Biochemist: The target is an anti-sigma factor antagonist from Desulfovibrionaceae: MGAGWKMESSIDKALIKIIGEVDFTGTPELREEMHDFVKNTAGEVQVDLSELDYLDSSGLASLIELRRILSKEGRSVRIIAVTEQVDRLLNLTQVKSLFGVT

The starting nanobody, numbered sequentially along its chain, is: EVQLVESGGGLVQAGGSLRLSCAASGFTVETSIMGWYRQAPGKQRVVVASILGGDFTRYANSVKGRFTISRDNAKNTVYLQMNSLKPEDTAVYYCARLRLGPGGNIISWGQGTQVTVSS

Folding the sequences together gives this model.
């Protein structure tokens, strides 16, 4: 079976969109795709989570790693779209401010 | 069935310490987003501390340096070590598991344990 998730990207906009269900089994590949994306872009990375259906500790850790990688280059990350449920999860875990979401 | 059972609350003098425990069943703490929350009388329930994947932790500003969240994966248990307690820390403390899954955000609460700090 294929992965239950995918990443769509726009190099010009430094934008990634994560779609579907990202769990423990999918996060190593997601991290590698994020690394490649960062390597080919500049400036602030924008993240769209509006079609994310599943998020657990491994998925959230991948977003934190993305922020860490960008920070090493003096860059930032901003989550530009969320569902109500993702927004609530980010608030309840106290990580919302790390991603420029207010 | 997901269950979270808090224990370790009680009455303590200001400056004292308590360790709260959250015994979990029906899911694995190691792979879960876990947190401690508290509700003071007449106030909303607020986040105190959270522990995420890779043992990444976050703390409310009011407890930084005094409280420590941790977990014991072999016992499937999450802890909150509370030092240098103040009367302002008086609240019911709740353990929770969070994740987003099919059908929306799922949060599971324990029933809470009372912590009372006397001046």
């Amino acid at each position: 079976m294929g992965a239950g998730w995918k990443m769509e990207s726009s190099i010009d906009k430094a934008l990634i969109k994560i779609i579907g269900e990202v769990d423990f089994t999918g996060t190593p590949e997601l991290r590698e795709e994020m690394h490649d994306f960062v390597k080919n872009t500049a400036g602030e990375v924008q993240v769209d989570l509006s079609e994310l259906d599943y998020l657990d500790s491994s998925g959230l850790a991948s977003l934190i790693e993305l922020r860490r990688i960008l920070s090493k280059e003096g860059r930032s990350v901003r989550i530009i779209a969320v569902t109500e449920q993702v927004d609530r999860l980010l608030n309840l875990t106290q990580v919302k401010s790390l991603f420029g979401v207010t | 069935e997901v269950q979270l059972v808090e224990s370790g609350g009680g009455l303590v003098q200001a400056g004292g310490s308590l360790r709260l425990s959250c015994a979990a069943s029906g899911f694995t703490v190691e792979t879960s987003i876990m947190g401690w929350y508290r509700q003071a009388p007449g106030k909303q329930r607020v986040v105190v501390a959270s522990i995420l994947g890779g043992d990444f932790t976050r703390y409310a500003n009011s407890v930084k340096g005094r409280f420590t969240i941790s977990r014991d994966n072999a016992k499937n248990t999450v802890y909150l070590q509370m030092n240098s307690l103040k009367p302002e820390d008086t609240a019911v403390y709740y353990c929770a598991r969070l994740r987003l899954g099919p059908g929306g955000n799922i949060i599971s609460w324990g029933q809470g344990t009372q912590v009372t700090v006397s001046s």

Structural biologist: All structures and binding effects here are computed rather than measured, and may be mistaken.

Biochemist: What does L98K do in the binder's CDR3?

Structural biologist: Binder L98 rests against target L89 and L92. With lysine, predicted binding is greatly reduced, and the mutant has no reliable placement on the target. The likely cause is the cost of burying a charge against leucines. The starting design remains the baseline.

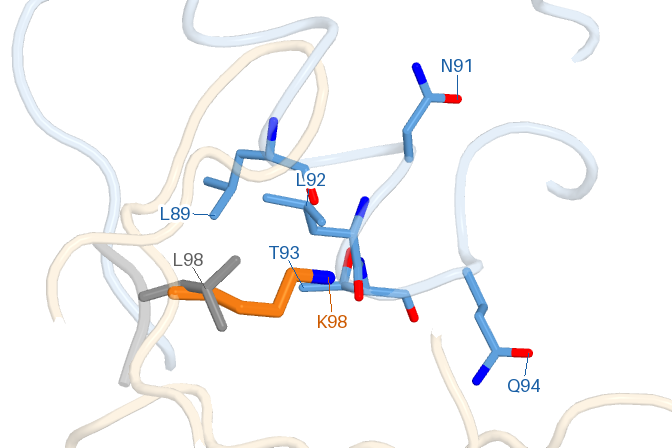
L98K overlaid on the earlier pose near target L89 and L92, with the old side chain gray, the new one orange and target residues blue. These views use one predicted model apiece and draw its polar contacts as dashes; the discussion ignores those that don't recur across predictions.

Biochemist: What about G53L with R58Q, both in CDR2?

Structural biologist: Binder G53 grazes target S57 and A61, while R58 hydrogen-bonds to the backbone of target Q94 and lies against Q94, V95 and L98. Predicted binding is essentially unchanged, so neither mutation is kept. The leucine contacts target S57 and S58 and bonds to S57 through its backbone, but the glutamine retains only the Q94 interactions. A gain and a loss may be cancelling.

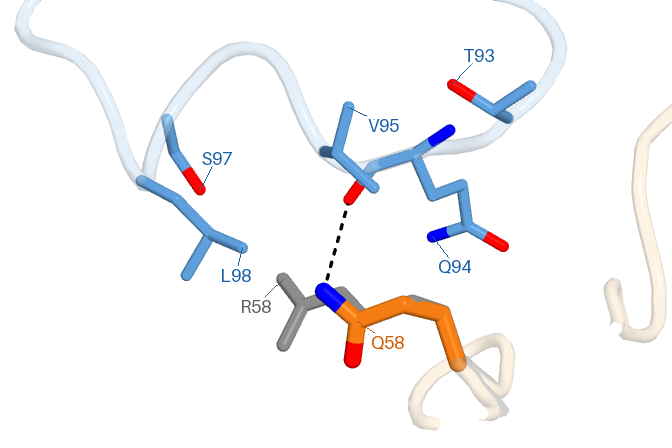
R58Q beside target Q94, V95 and L98.

Biochemist: And G53A together with L100M?

Structural biologist: Binder G53 again has little contact. L100, in CDR3, touches target D53, Y54, L55 and Q85, and shares a backbone hydrogen bond with L55. This mutant comes out ahead in the prediction and becomes the baseline. The alanine meets target S57 and bonds to it through its backbone. Methionine gives up target D53 and the L55 bond but reaches V86 and L89. Its flexible chain may suit that hydrophobic patch, though this pair cannot tell us which mutation helps.

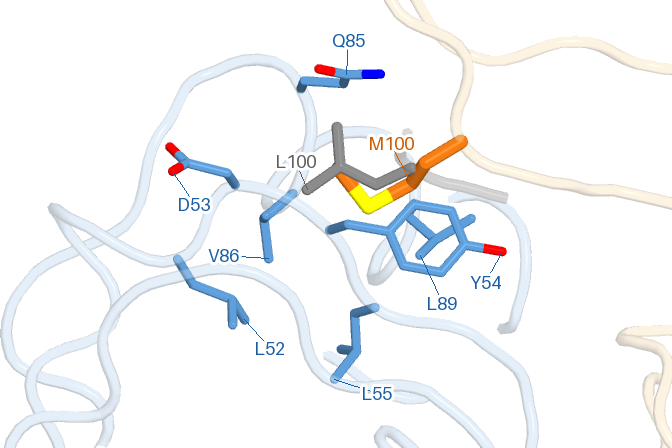
L100M among target Y54, L55, Q85, V86 and L89.

Biochemist: How does R58I fare?

Structural biologist: In this baseline, the arginine contacts target Q94 and L98 and hydrogen-bonds to S97 and the Q94 backbone. Predicted binding is improved, and I58 is carried forward. Isoleucine loses those bonds but fits against target I64, Q94 and V95, while binder I33 gains target L60 and binder I107 gains target L92. A compact nonpolar side chain seems to match this largely hydrophobic surface better than a long charged one.

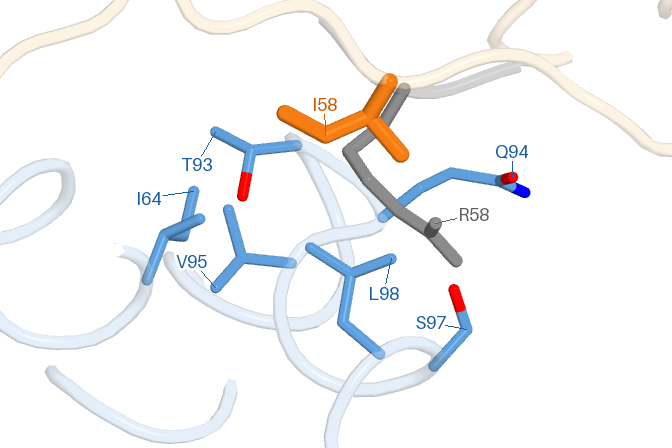
R58I near target I64, Q94, V95 and S97.

Biochemist: What happens with S32Q plus G104Y?

Structural biologist: Binder S32, in CDR1, bonds through its backbone to target S57, and G104, in CDR3, only brushes target Q85. The pair underperforms in silico and is dropped. Glutamine preserves the S57 bond, and the tyrosine's backbone bonds to Q85, so the contacts don't explain the decline.

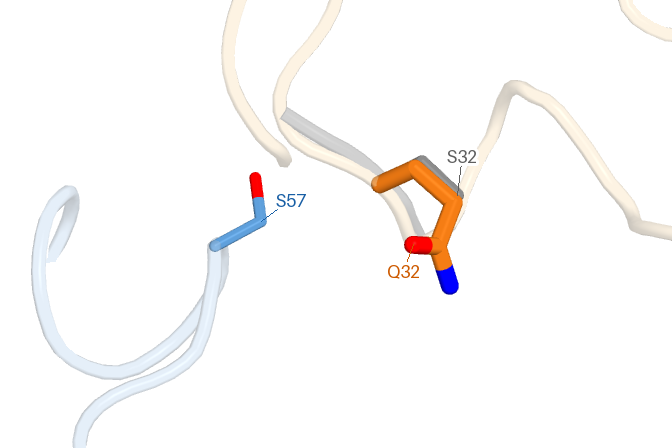
S32Q next to target S57.

Biochemist: And G104Y alone?

Structural biologist: Replacing that same glycine at the edge of target Q85 is expected to hurt badly. Tyrosine now leans on target Y54, and the loop's contacts shift. Binder M100 gains target D53 and a backbone bond to L55 but loses L89, and binder G101 loses its bond to target Q85. Glycine may permit a loop shape that tyrosine disrupts. That points to G104Y in the preceding pair, although why the pair suffers less is unclear.

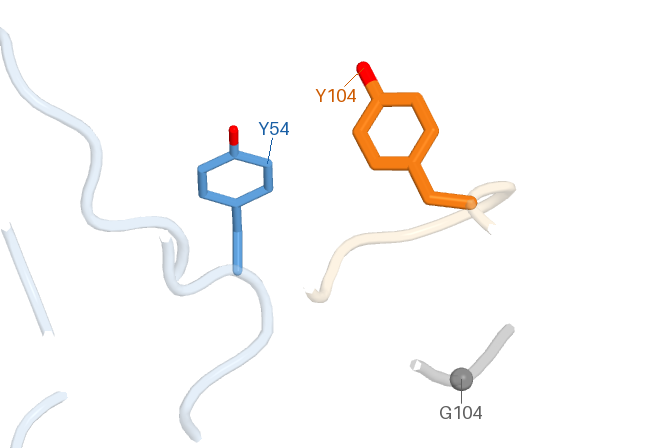
G104Y near target Y54, with the old binder overlaid on the new pose.

Biochemist: What about N105Q, next along the loop?

Structural biologist: Binder N105 hydrogen-bonds to the side chain and backbone of target Q85 and touches L89. Predicted binding is reduced, so asparagine stays. Glutamine keeps the bond to the backbone and lies against target R88, L89 and L92, but the bond to the Q85 side chain goes, as does the one from binder G101. Perhaps a polar amide gains too little on this partly nonpolar surface to repay those losses.

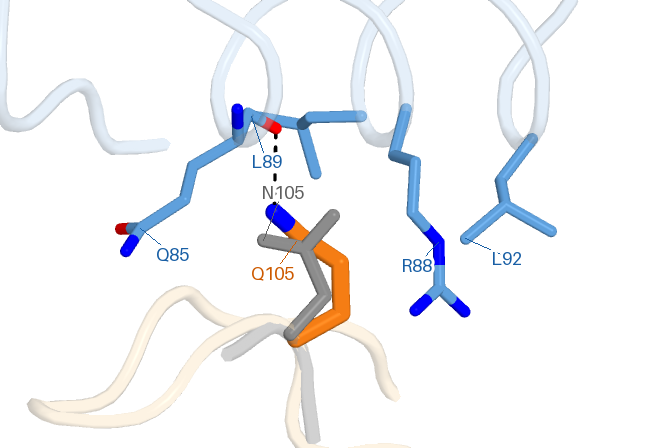
N105Q with target Q85, R88, L89 and L92.

Biochemist: How does I58K compare with the baseline?

Structural biologist: Binder I58 sits against target I64, Q94 and V95. The mutant comes out far behind in the prediction. Lysine holds on to Q94 alone, and binder S50 loses both its hydrogen bond and its packing with target T93. As with arginine, a long charged side chain appears poorly suited here, and it may unsettle its neighbors too.

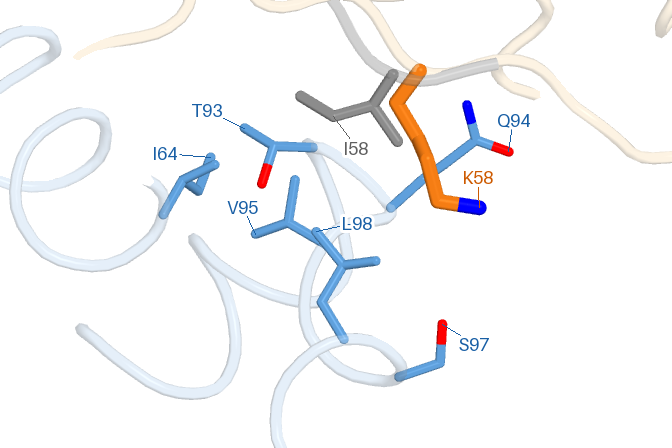
I58K beside target I64, T93, Q94 and V95.

Biochemist: What does M100S do?

Structural biologist: Binder M100 spans target Y54, L55, Q85, V86 and L89. Predicted binding is sharply reduced. Serine hardly reaches that patch, and binder N105 loses its hydrogen bonds to target Q85. A short polar side chain probably leaves empty the hydrophobic space that methionine fills.

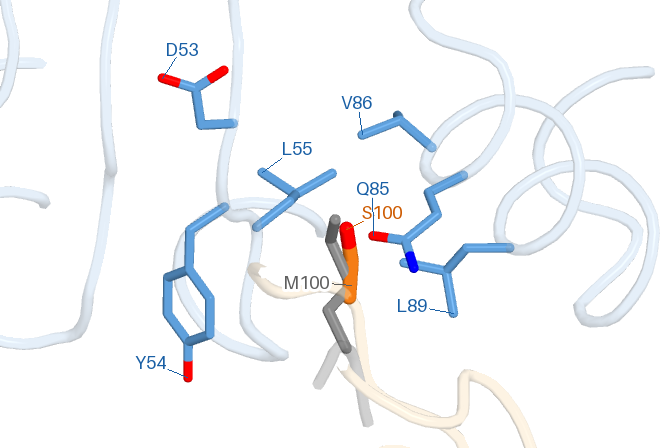
M100S among target Y54, L55, V86 and L89.

Biochemist: And F56Y combined with L98Y?

Structural biologist: Binder F56, in CDR2, covers target A61, I64 and E65, while binder L98 meets target L89 and L92. The mutant underperforms severely in silico. Y56 trades target E65 for R68, and Y98 leaves the leucines for target T93. Losing that leucine packing is a plausible cause, consistent with L98K, but the effects of the two tyrosines can't be separated.

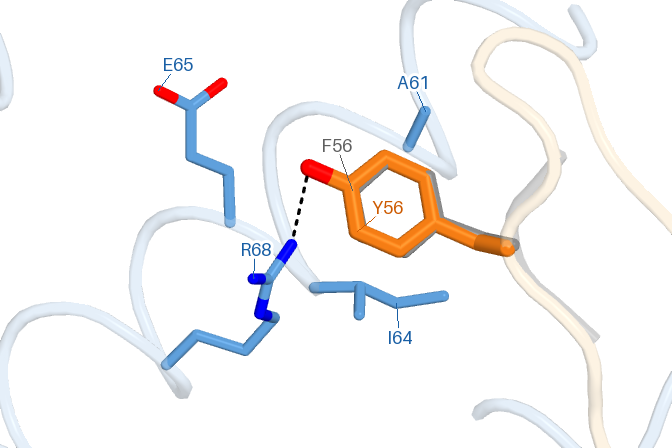
F56Y against target A61, I64, E65 and R68.

Biochemist: What is the prediction for N105I?

Structural biologist: The asparagine still bonds to target Q85 and touches L89. Isoleucine outperforms it in silico and joins the baseline. It contacts target R88, L89 and L92, while the Q85 bonds from binder positions 105 and 101 disappear. Glutamine reaches the same residues, so the difference probably lies in the chemistry. A fully nonpolar side chain against the leucines, and perhaps the arginine's carbon stem, may more than offset the lost bonds.

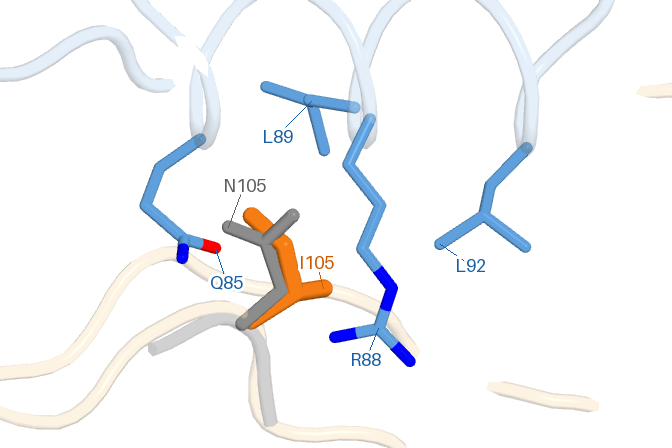
N105I with target Q85, R88, L89 and L92.

Biochemist: How about L52I with M100Q?

Structural biologist: Binder L52 touches target L60, and M100 occupies the patch formed by target Y54, L55, Q85, V86 and L89. Together the mutations are expected to hurt, and neither is kept. Isoleucine adds target A61 and I64. Glutamine hydrogen-bonds to target Q85 and the backbones of D53 and L55, but no longer contacts V86 or L89. Those bonds may not pay for stripping water from an amide and losing hydrophobic contact, although L52I could also contribute.

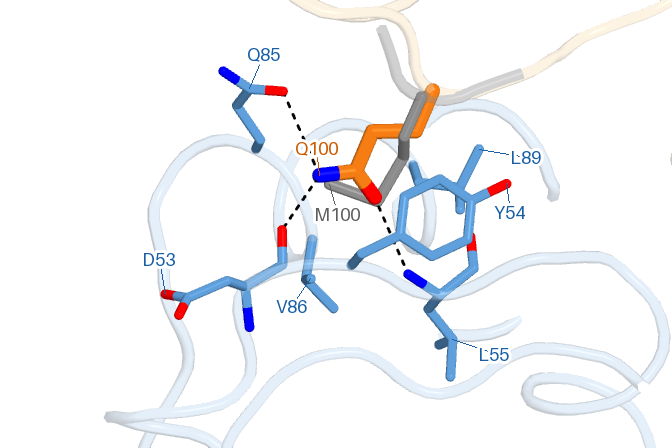
M100Q near target D53, Y54, L55 and Q85.

Biochemist: What if M100L restores the original leucine?

Structural biologist: Methionine stretches from target Y54 and L55 across to Q85, V86 and L89. With leucine, predicted binding is greatly reduced. Only Y54 and Q85 stay in contact, and farther away binder I58 loses target I64 and V95. Hydrophobicity alone seems insufficient, with methionine's longer, unbranched chain likely supplying the reach. This also supports a role for L100M in the earlier gain alongside G53A.

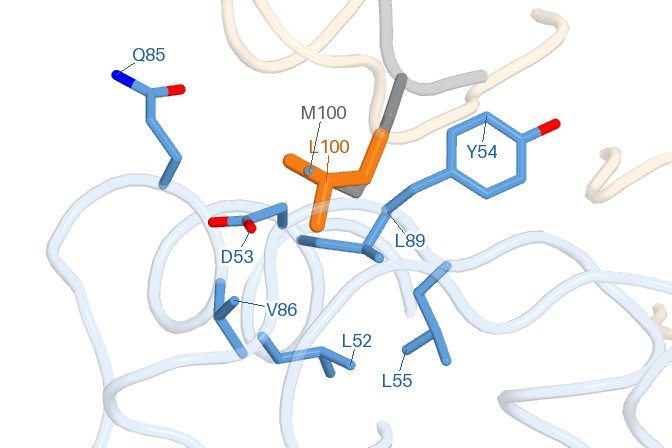
M100L among target Y54, L55, Q85, V86 and L89.

Biochemist: What comes of S32N and Y59F together?

Structural biologist: Binder S32 has its backbone bond to target S57, and Y59, in CDR2, only skims target Q94. Predicted binding is about the same, and the baseline stands. Asparagine loses the bond and merely grazes S57, while phenylalanine remains marginal to Q94. Both positions appear peripheral enough to tolerate these modest changes.

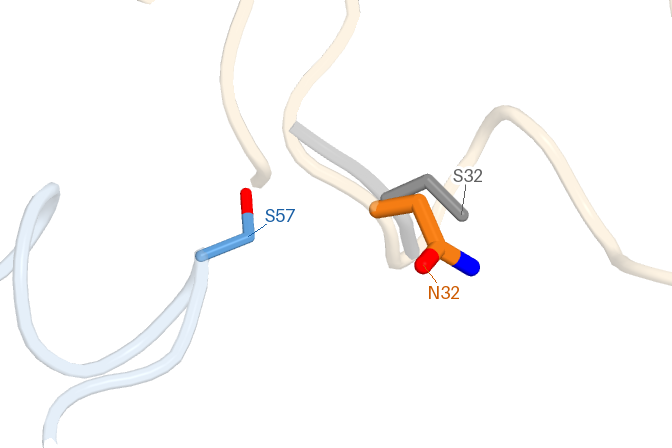
S32N next to target S57.

Biochemist: And S50Y, in CDR2?

Structural biologist: Binder S50 nestles against target T93 and hydrogen-bonds to its backbone. The mutant comes out behind in the prediction. Tyrosine contacts target L92 and T93 and bonds to the L92 backbone, but binder Y37 loses its own bond there, and binder I58 loses target I64 and Q94. The ring probably crowds a spot where serine fits neatly.

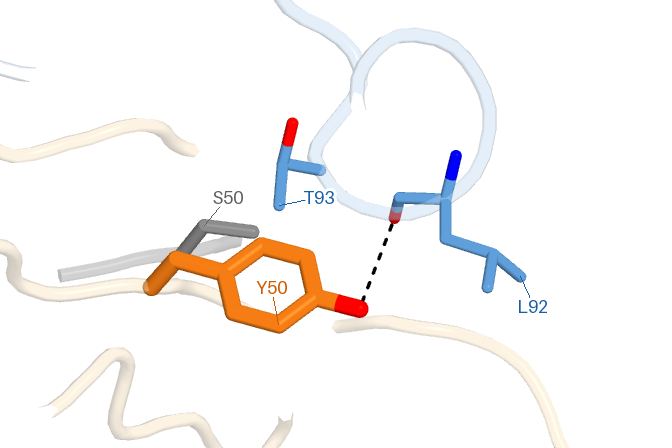
S50Y beside target L92 and T93.

Biochemist: What about pairing S50Q with L98A?

Structural biologist: The serine engages target T93, and the leucine lies on target L89 and L92. These mutations are expected to hurt substantially. Glutamine bonds to the backbone of target L92, again with the loss of binder Y37's bond, and alanine reaches target L92 but not L89. Crowding at one position and a gap at the other could both matter, though neither mutation is seen alone.

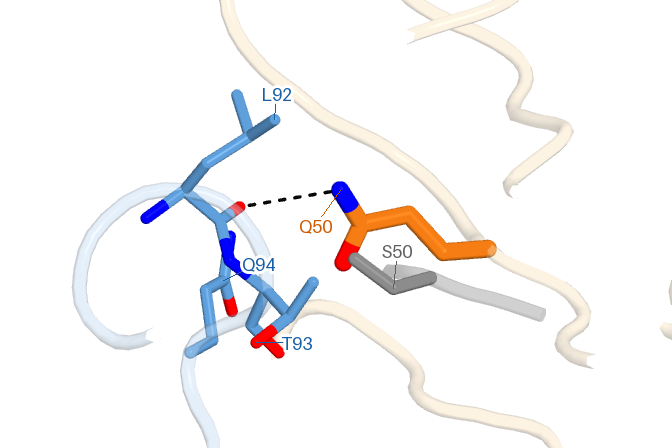
S50Q near target L92, T93 and Q94.

Biochemist: What does A53S change?

Structural biologist: Binder A53 touches target S57 and bonds to it through its backbone. Predicted binding is effectively unchanged, so alanine stays. Serine keeps that bond and adds a side-chain bond to S57. Its hydroxyl may simply exchange water for a similar partner, with little net benefit.

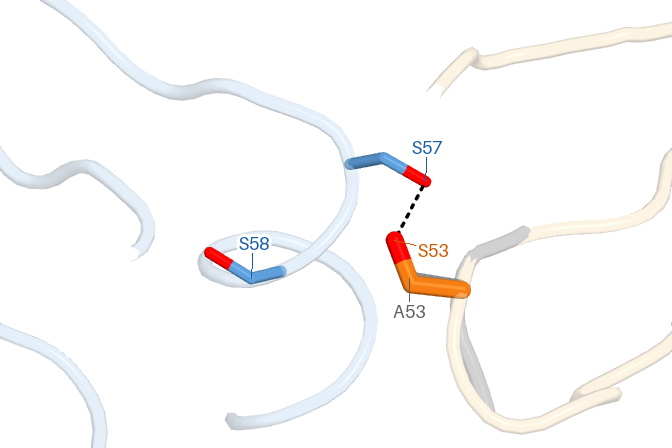
A53S beside target S57 and S58.

Biochemist: Which design is best overall?

Structural biologist: The one carrying G53A, R58I, L100M and N105I. It comes out far ahead of the starting nanobody in the prediction, with a confidently modelled interface. Its sequence is: EVQLVESGGGLVQAGGSLRLSCAASGFTVETSIMGWYRQAPGKQRVVVASILAGDFTIYANSVKGRFTISRDNAKNTVYLQMNSLKPEDTAVYYCARLRMGPGGIIISWGQGTQVTVSS

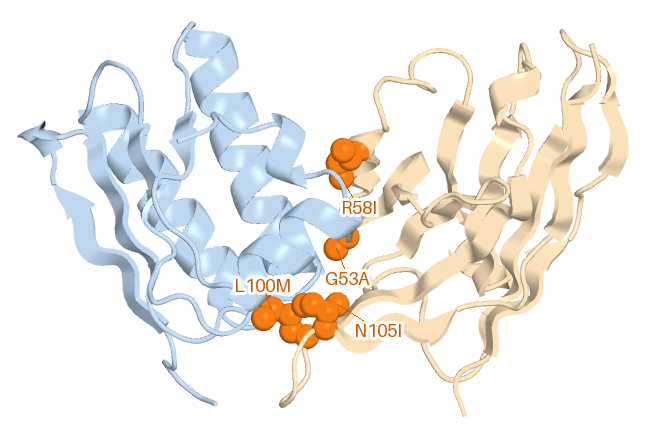
The whole final complex, with the target pale blue, the binder pale orange and side chains that differ from the start as orange spheres.

Biochemist: So what does this target want from a binder?

Structural biologist: The predictions favor well-fitted nonpolar side chains over its hydrophobic helical surfaces. In CDR3, that means a long, flexible methionine at 100 reaching target V86 and L89, plus leucine at 98 and isoleucine at 105 against target L89 and L92. In CDR2, they favor isoleucine at 58 against target I64, Q94, V95 and L98. Binder I33, L52 and F56 extend the hydrophobic contact around target L60 and I64.

Polar interactions in the favored design involve backbone atoms. Binder framework residue Y37 and a small S50 bond to the backbones of target L92 and T93, respectively, and the backbones of binder S32 and A53 bond to target S57. Binder positions 32, 53 and 59 appear to tolerate modest changes.

The predictions argue against positive charge at binder 58 or 98, shorter or polar side chains at 100, and bulk at 50 or 104. They also give no support to trading hydrophobic packing for extra hydrogen bonds.